Minibinder variants against a Butyrivibrio Hpt domain-containing protein

Target sequence: MNEEFKNDLINWGVNWEEVKERLVGNEDLVEKFMLKFLKDPSMEQLQSGLESSNAEEAFQGAHALKGVASNLAMEGNGFLADVKEITEILRPGTMDGAMEVYDRIRPKYDELISILKKYAE

Starting binder sequence: SEEARKSARDRAVLGVAFRELYRQAENGIPLEKVRDTFLFYRKYLKDRGREAMVSILDFIFDFLARLFYQ

Predicted structure:
């Protein structure tokens, strides 16, 4: 396990002890799953749904992102809470208030992606 | 205790399942065969009442399926 990578994730707000315990103490597999998040399409689907005013597509993206972020303990000093919030806004098929929440999510997500790209080779 | 030993054994099985599913996906085993392996371990844990471990296994399979097999 790369300790600089682990520390960068912790500083961003990954609850490392929770994700390690959830994935049965296998830190090498935690590391691999974190890096594979770079290929997760959920945020792109959320963004695409919002840009096209397709609340159903945006909801599917938000719901999938919530699932992955929850299981990987990506708390992110409010990131996960905001993802949960936008998921509930979108669930009934409306976009009212979704963009304000998305604007809080995006910079936190971009910071996480930047960390993952730094250690992806 | 006996329950603590059973729980530890079942958690070890979850660890085995995780490593095996990842190995299969990484080596390009057809998704249907990976799913068969997943369902075997899922049934084992579910029959033993390990709903939290089943939820973890479900996440592991879903994540692997999305990212290796799209």
């Amino acid at each position: 396990m790369n300790e600089e990578f682990k520390n960068d994730l912790i500083n961003w707000g990954v609850n490392w002890e929770e994700v390690k315990e959830r994935l049965v103490g296998n830190e090498d597999l935690v590391e691999k799953f974190m890096l594979k998040f770079l290929k997760d399409p959920s945020m792109e689907q959320l963004q695409s749904g919002l840009e096209s005013s397709n609340a159903e597509e945006a909801f599917q993206g938000a719901h999938a992102l919530k699932g992955v972020a929850s299981n990987l303990a990506m708390e992110g000093n409010g990131f996960l809470a905001d993802v949960k919030e936008i998921t509930e806004i979108l669930r009934p098929g409306t976009m009212d208030g979704a963009m304000e929440v998305y604007d809080r999510i995006r910079p936190k997500y971009d910071e996480l992606i930047s960390i993952l790209k730094k250690y992806a080779e | 205790s006996e329950e603590a030993r059973k729980s530890a054994r079942d958690r070890a099985v979850l660890g085995v399942a995780f490593r095996e599913l990842y190995r299969q996906a990484e080596n390009g085993i057809p998704l249907e065969k990976v799913r068969d392996t997943f369902l075997f371990y899922r049934k084992y844990l579910k029959d033993r009442g390990r709903e939290a471990m089943v939820s973890i296994l479900d996440f592991i399979f879903d994540f692997l399926a999305r990212l290796f097999y799209q």

Nothing here was measured in an assay; every structure and every effect on binding is a model's prediction.

1. Problem: With the starting binder as the parent sequence, classify the effect of Y22→Q on binding as increased, decreased or unchanged. Solution: Greatly decreased, by prediction. Y22, on binder helix 1, lies against target L29, K32 and F33, whereas the glutamine variant cannot be placed reliably. A smaller, polar side chain probably cannot cover this patch as the ring does.

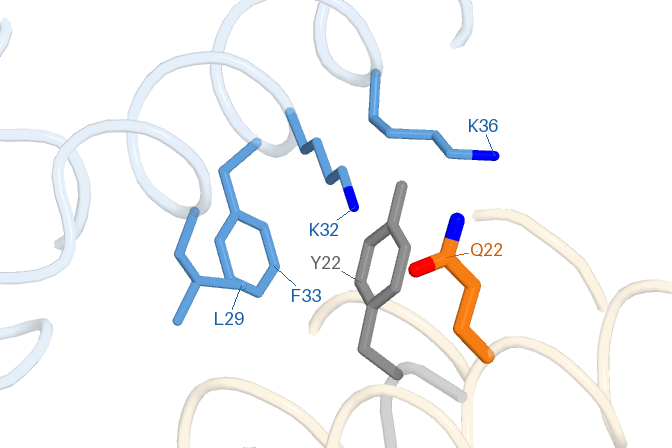
Y22→Q beside target L29, K32, F33 and K36, with the old side chain gray, the new one orange and target residues blue. These views use one predicted model apiece and draw its polar contacts as dashes; a bond that most other predictions lack is treated as absent in the text.

2. Problem: Assume G15→V and L64→G are introduced. Is binding predicted to drop? Solution: Yes, it is predicted to drop. V15 on helix 1 rests against target V24, which glycine only grazed, but G64 on helix 3 gives up leucine's contact with target F33. Binder Y22 also leaves F33, and binder R11 loses its hydrogen bond to target E21. These losses may outweigh the gain, though neither substitution is tested alone.

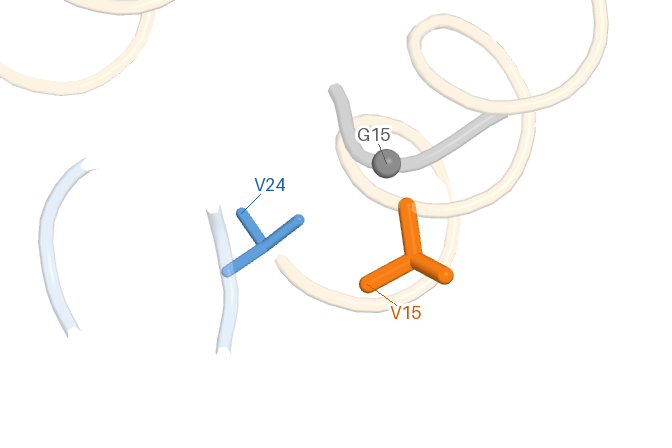
G15→V beside target V24.

3. Problem: Should L64→F be avoided? Solution: Yes, predicted binding drops. Leucine meets target F33, and with phenylalanine the binding mode becomes uncertain. Both are hydrophobic, so the ring's size or shape may be the difficulty.

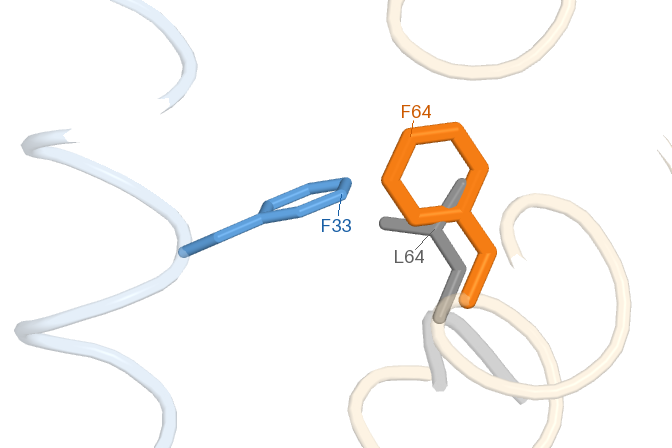
L64→F beside target F33.

4. Problem: Classify the effect of F59→V on binding. Solution: Predicted binding is sharply decreased. F59 on helix 3 spans target F33, N71 and L72, while the variant has no dependable placement. Valine is probably too short to bridge those residues.

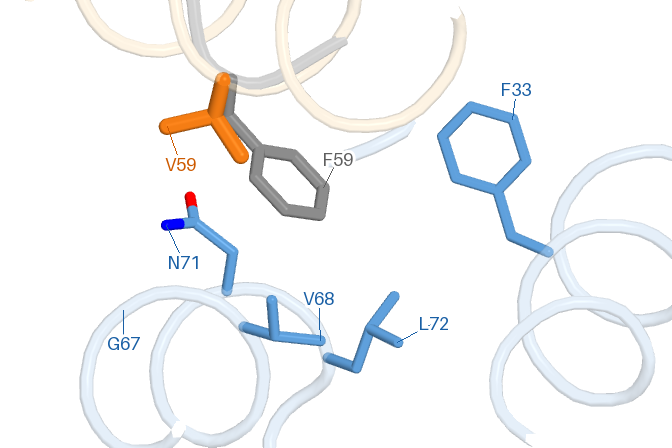
F59→V laid onto the parent's pose, near target F33, V68, N71 and L72.

5. Problem: Assume R19→K and F59→L are introduced. Is binding predicted to drop? Solution: Yes, a drop is predicted. R19 on helix 1 only brushes target N26 and L29, while binder F59 sits well within the interface. The variant's contacts are uncertain. Losing the ring is a plausible cause, in line with F59→V, but the lysine may contribute.

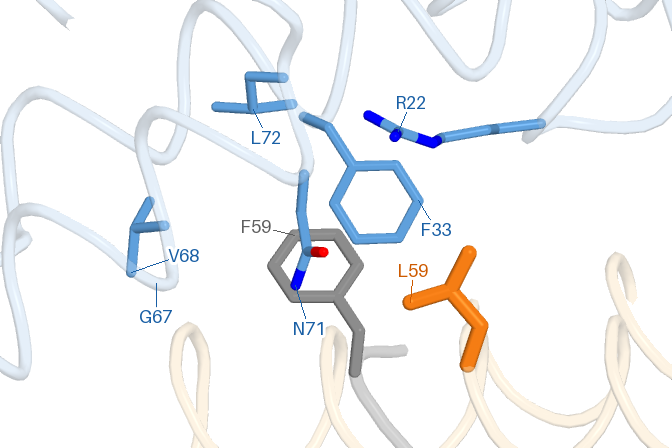
F59→L near target R22, F33, N71 and L72.

6. Problem: Should the pair Y22→W and F59→T be avoided? Solution: Yes, modelled binding falls, and no clear arrangement emerges. Tryptophan enlarges the ring that met target L29, K32 and F33, while threonine removes the one that met F33, N71 and L72. Either change could spoil the fit.

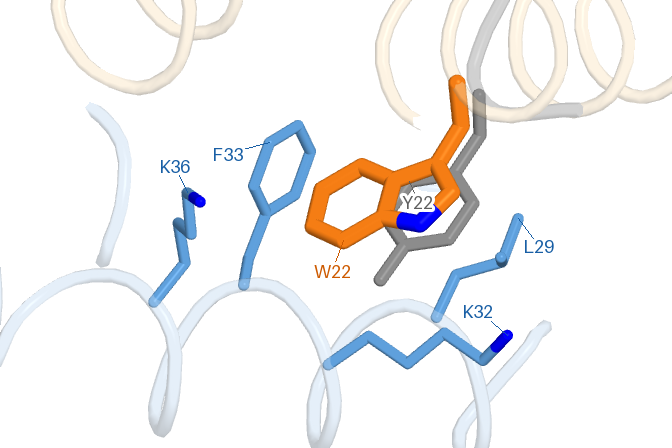
Y22→W beside target L29, K32, F33 and K36.

7. Problem: Classify the combined effect of F18→R and F68→I. Solution: A large decrease in binding is predicted. F18 on helix 1 nestles among target L23, L29 and F33, whereas F68 on helix 3 only skims target K36. The variant cannot be positioned with confidence. A charge in that hydrophobic patch is the likelier cause, although the substitutions are not separated.

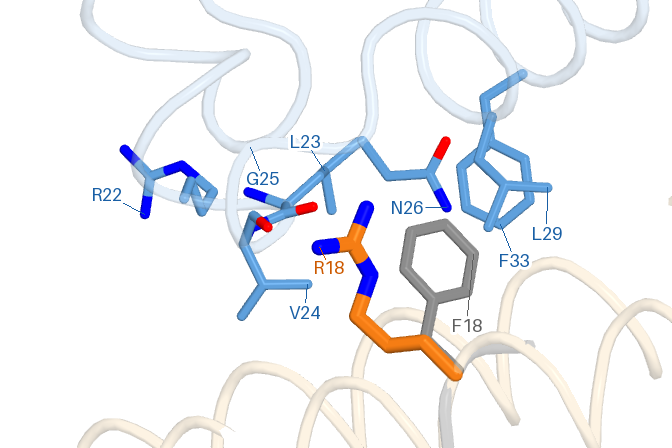
F18→R laid onto the parent's pose, near target L23, V24, L29 and F33.

8. Problem: Assume R11→A is introduced. Is binding predicted to drop? Solution: Yes, it is predicted to drop steeply. R11 on helix 1 hydrogen-bonds to the backbone of target E21 and leans on E21 and V24. Alanine's side chain has neither the reach nor the donor groups, which may explain why the variant finds no settled position.

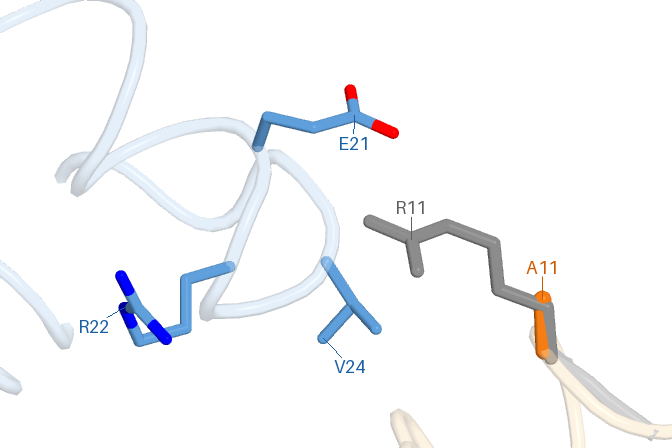
R11→A laid onto the parent's pose, near target E21, R22 and V24.

9. Problem: Should the pair F59→N and F63→N be avoided? Solution: Yes, predicted binding falls a long way. Together these helix 3 rings cover target F33, K36, V68, N71 and L72. The variant yields no trustworthy complex, probably because small polar amides are poor partners for a largely nonpolar surface.

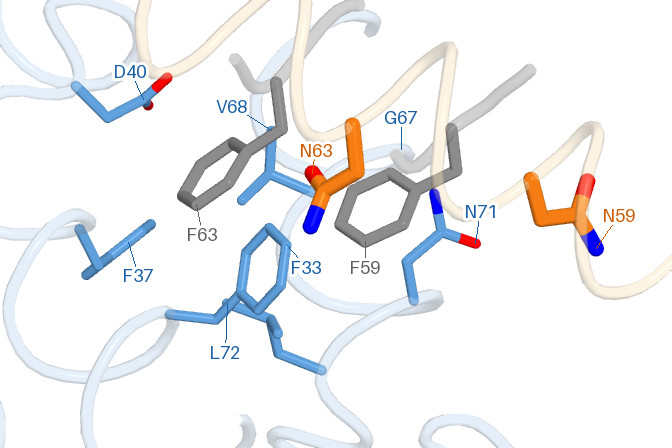
F59→N and F63→N near target F33, F37, V68, N71 and L72.

10. Problem: Classify the effect of R66→K on binding. Solution: Decreased, according to the prediction. R66 on helix 3 forms a salt bridge with target D40, and the lysine variant's placement is doubtful. Since the charge is retained, arginine's longer reach or forked hydrogen-bonding group may matter.

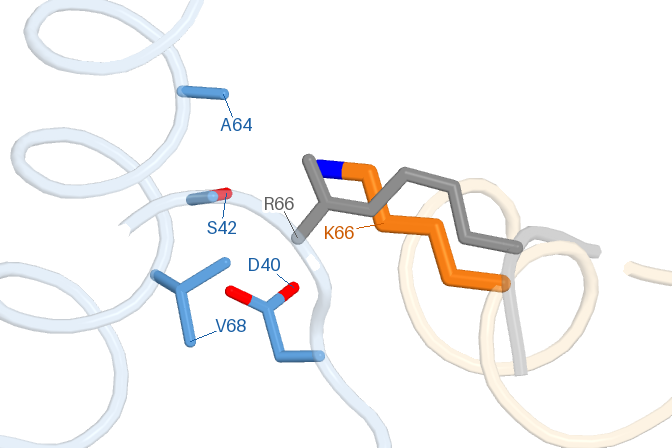
R66→K laid onto the parent's pose, near target D40, S42, A64 and V68.

11. Problem: Assume F63→M is introduced. Is binding predicted to drop? Solution: No, it is predicted to stay about level. The binder shifts, and M63 keeps target F33 while trading K36 and V68 for N71 and L72. Binder F59 reaches target R22, binder R66 meets target G67, and binder D62 hydrogen-bonds to target N71. These gains may offset losses on helix 1, where R11 and L14 leave target V24 and the hydrogen bond to target E21 breaks. The parent sequence remains the starting binder.

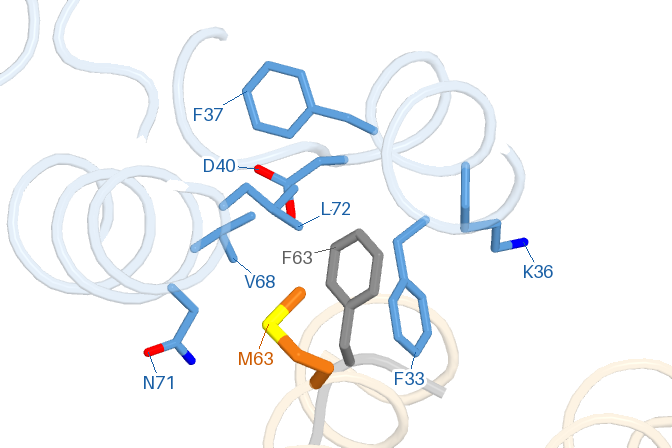
F63→M near target F33, K36, V68, N71 and L72.

12. Problem: Should R11→I be avoided? Solution: Yes, binding is expected to weaken. Arginine's contacts with target E21 and V24 give way to an ill-defined interface. Isoleucine offers nonpolar surface but, like alanine, is shorter and has no side-chain hydrogen-bond donor, which may account for the decline.

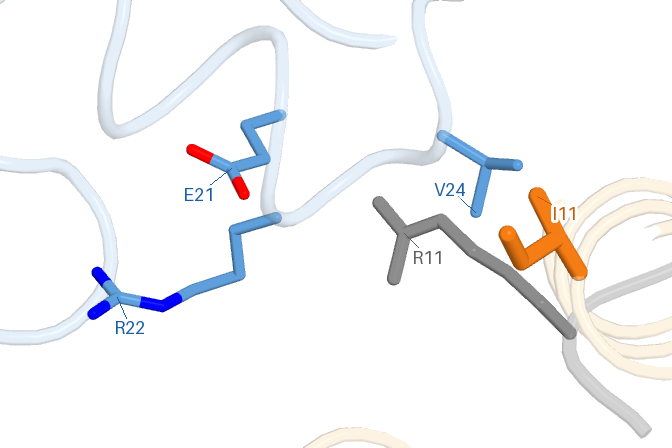
R11→I beside target E21, R22 and V24.

13. Problem: Classify the effect of R19→A on binding. Solution: Greatly increased, by prediction. Arginine hardly reaches target N26 and L29, and alanine makes no lasting contact. Binder F18 and F59 both leave target F33, gaining target V24 and V68 respectively. Removing a bulky, charged neighbour may let the helices settle differently, though the contacts do not explain so large a gain. This variant becomes the parent sequence.

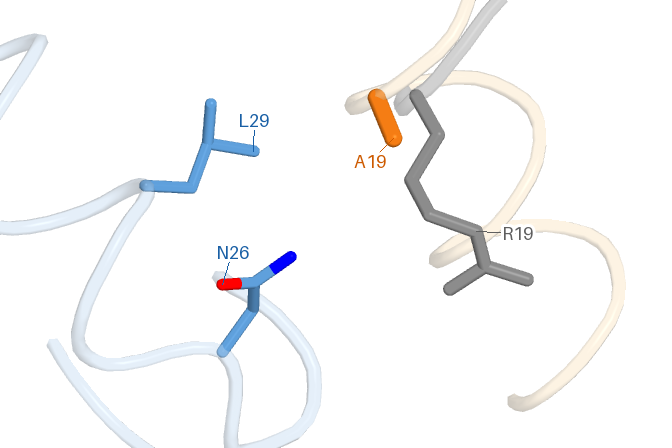
R19→A near target N26 and L29.

14. Problem: Assume L67→V is introduced. Is binding predicted to drop? Solution: No, it is predicted to rise substantially. On helix 3, leucine and valine both touch target K36, K39 and D40, but binder R66 now also rests on target P41. The shorter side chain may allow a snugger fit at this end of the helix. L67→V joins R19→A in the parent sequence.

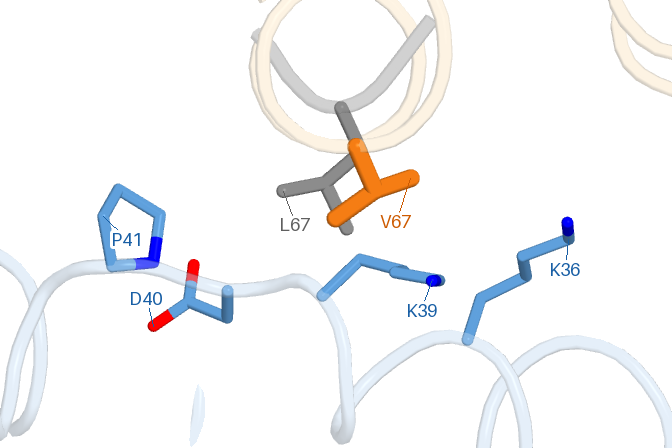
L67→V beside target K36, K39, D40 and P41.

15. Problem: Should L14→F be avoided? Solution: Yes, computed binding drops. Either side chain at this helix 1 position touches target V24, so the ring adds bulk without finding a new partner. The contacts give no further explanation.

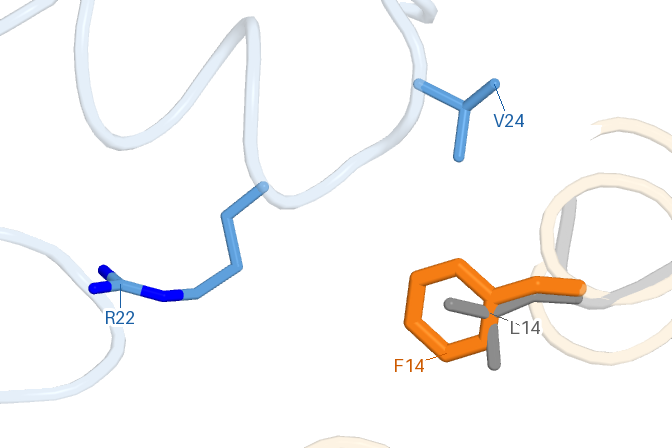
L14→F near target R22 and V24.

16. Problem: Classify the combined effect of F18→I and I56→F. Solution: Predicted binding is increased. Binder position 18 keeps target L23 and exchanges V24 for F33. On helix 3, F56 keeps isoleucine's contact with target R22 and adds L23 and N71, while binder F63 gains target D40. Moving bulk between the helices may suit the surface around L23, but neither substitution can be credited alone. Both enter the parent sequence.

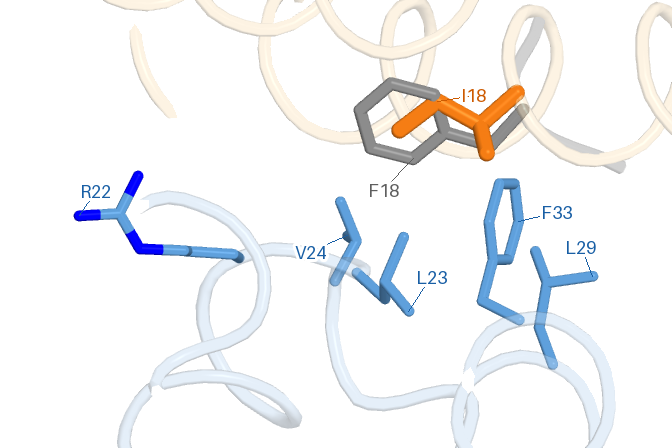
F18→I near target L23, V24, L29 and F33.

17. Problem: Assume V67→T is introduced. Is binding predicted to drop? Solution: No, it is predicted to hold roughly steady. Threonine keeps valine's contacts with target K36, K39 and D40 and adds a backbone hydrogen bond to K36. The two side chains are similar in shape, suggesting that size matters more here than polarity. The parent sequence retains V67.

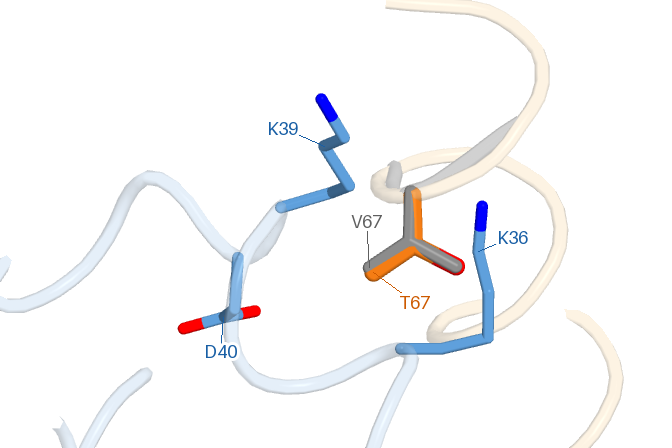
V67→T beside target K36, K39 and D40.

18. Problem: Should the pair Y22→E and R66→F be avoided? Solution: Yes, predicted binding drops. Binder E22 still touches target L29, F33 and K36 and forms salt bridges with K32 and K36. Target K36 also gains a salt bridge from binder E26 and contact with binder L64. However, F66 keeps target P41 but loses the salt bridge to D40, and binder V67 leaves target K36 and D40. The new charge pairs apparently do not compensate, though the two substitutions' effects cannot be separated.

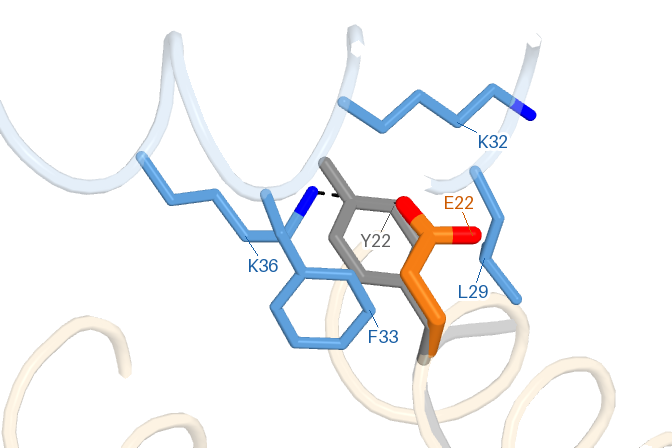
Y22→E beside target L29, K32, F33 and K36.

The best design is variant 16, which carries F18→I, R19→A, I56→F and L67→V. It is predicted to bind far better than the starting binder, and its interface is modelled with confidence.

Final binder sequence: SEEARKSARDRAVLGVAIAELYRQAENGIPLEKVRDTFLFYRKYLKDRGREAMVSFLDFIFDFLARVFYQ

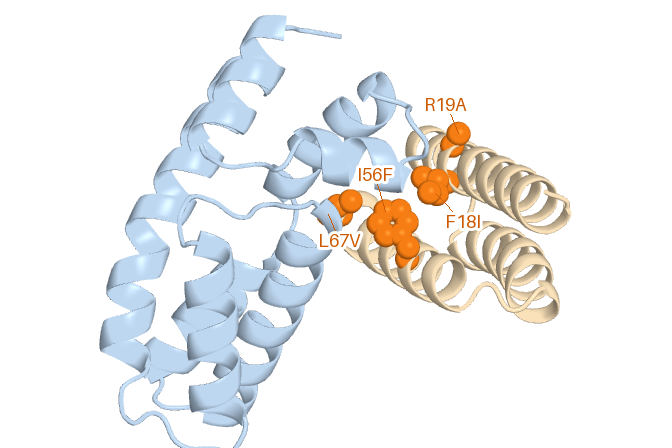
The final complex, with the target pale blue, the binder pale orange and side chains that differ from the start as orange spheres.

Against this target, the predictions favor a hydrophobic face with an arginine toward each end. On binder helix 1, R11 bonds to target E21, L14 covers target V24, a nonpolar residue at 18 meets target L23 and F33, and Y22 lies across target L29, K32, F33 and K36. On helix 3, F56, F59 and F63 together cover target R22, L23, F33, F37, V68, N71 and L72, with binder I60 and L64 also against F33. Binder R66 pairs with target D40.

The predictions also favor alanine at binder position 19 and a compact valine or threonine at 67, and methionine at 63 is tolerated in the starting binder. They argue against replacing R11 or R66, even with lysine at 66, against shrinking Y22 or F59, and against phenylalanine at 14 or 64. Paired substitutions further suggest keeping charge away from position 18 and small polar side chains away from 59 and 63.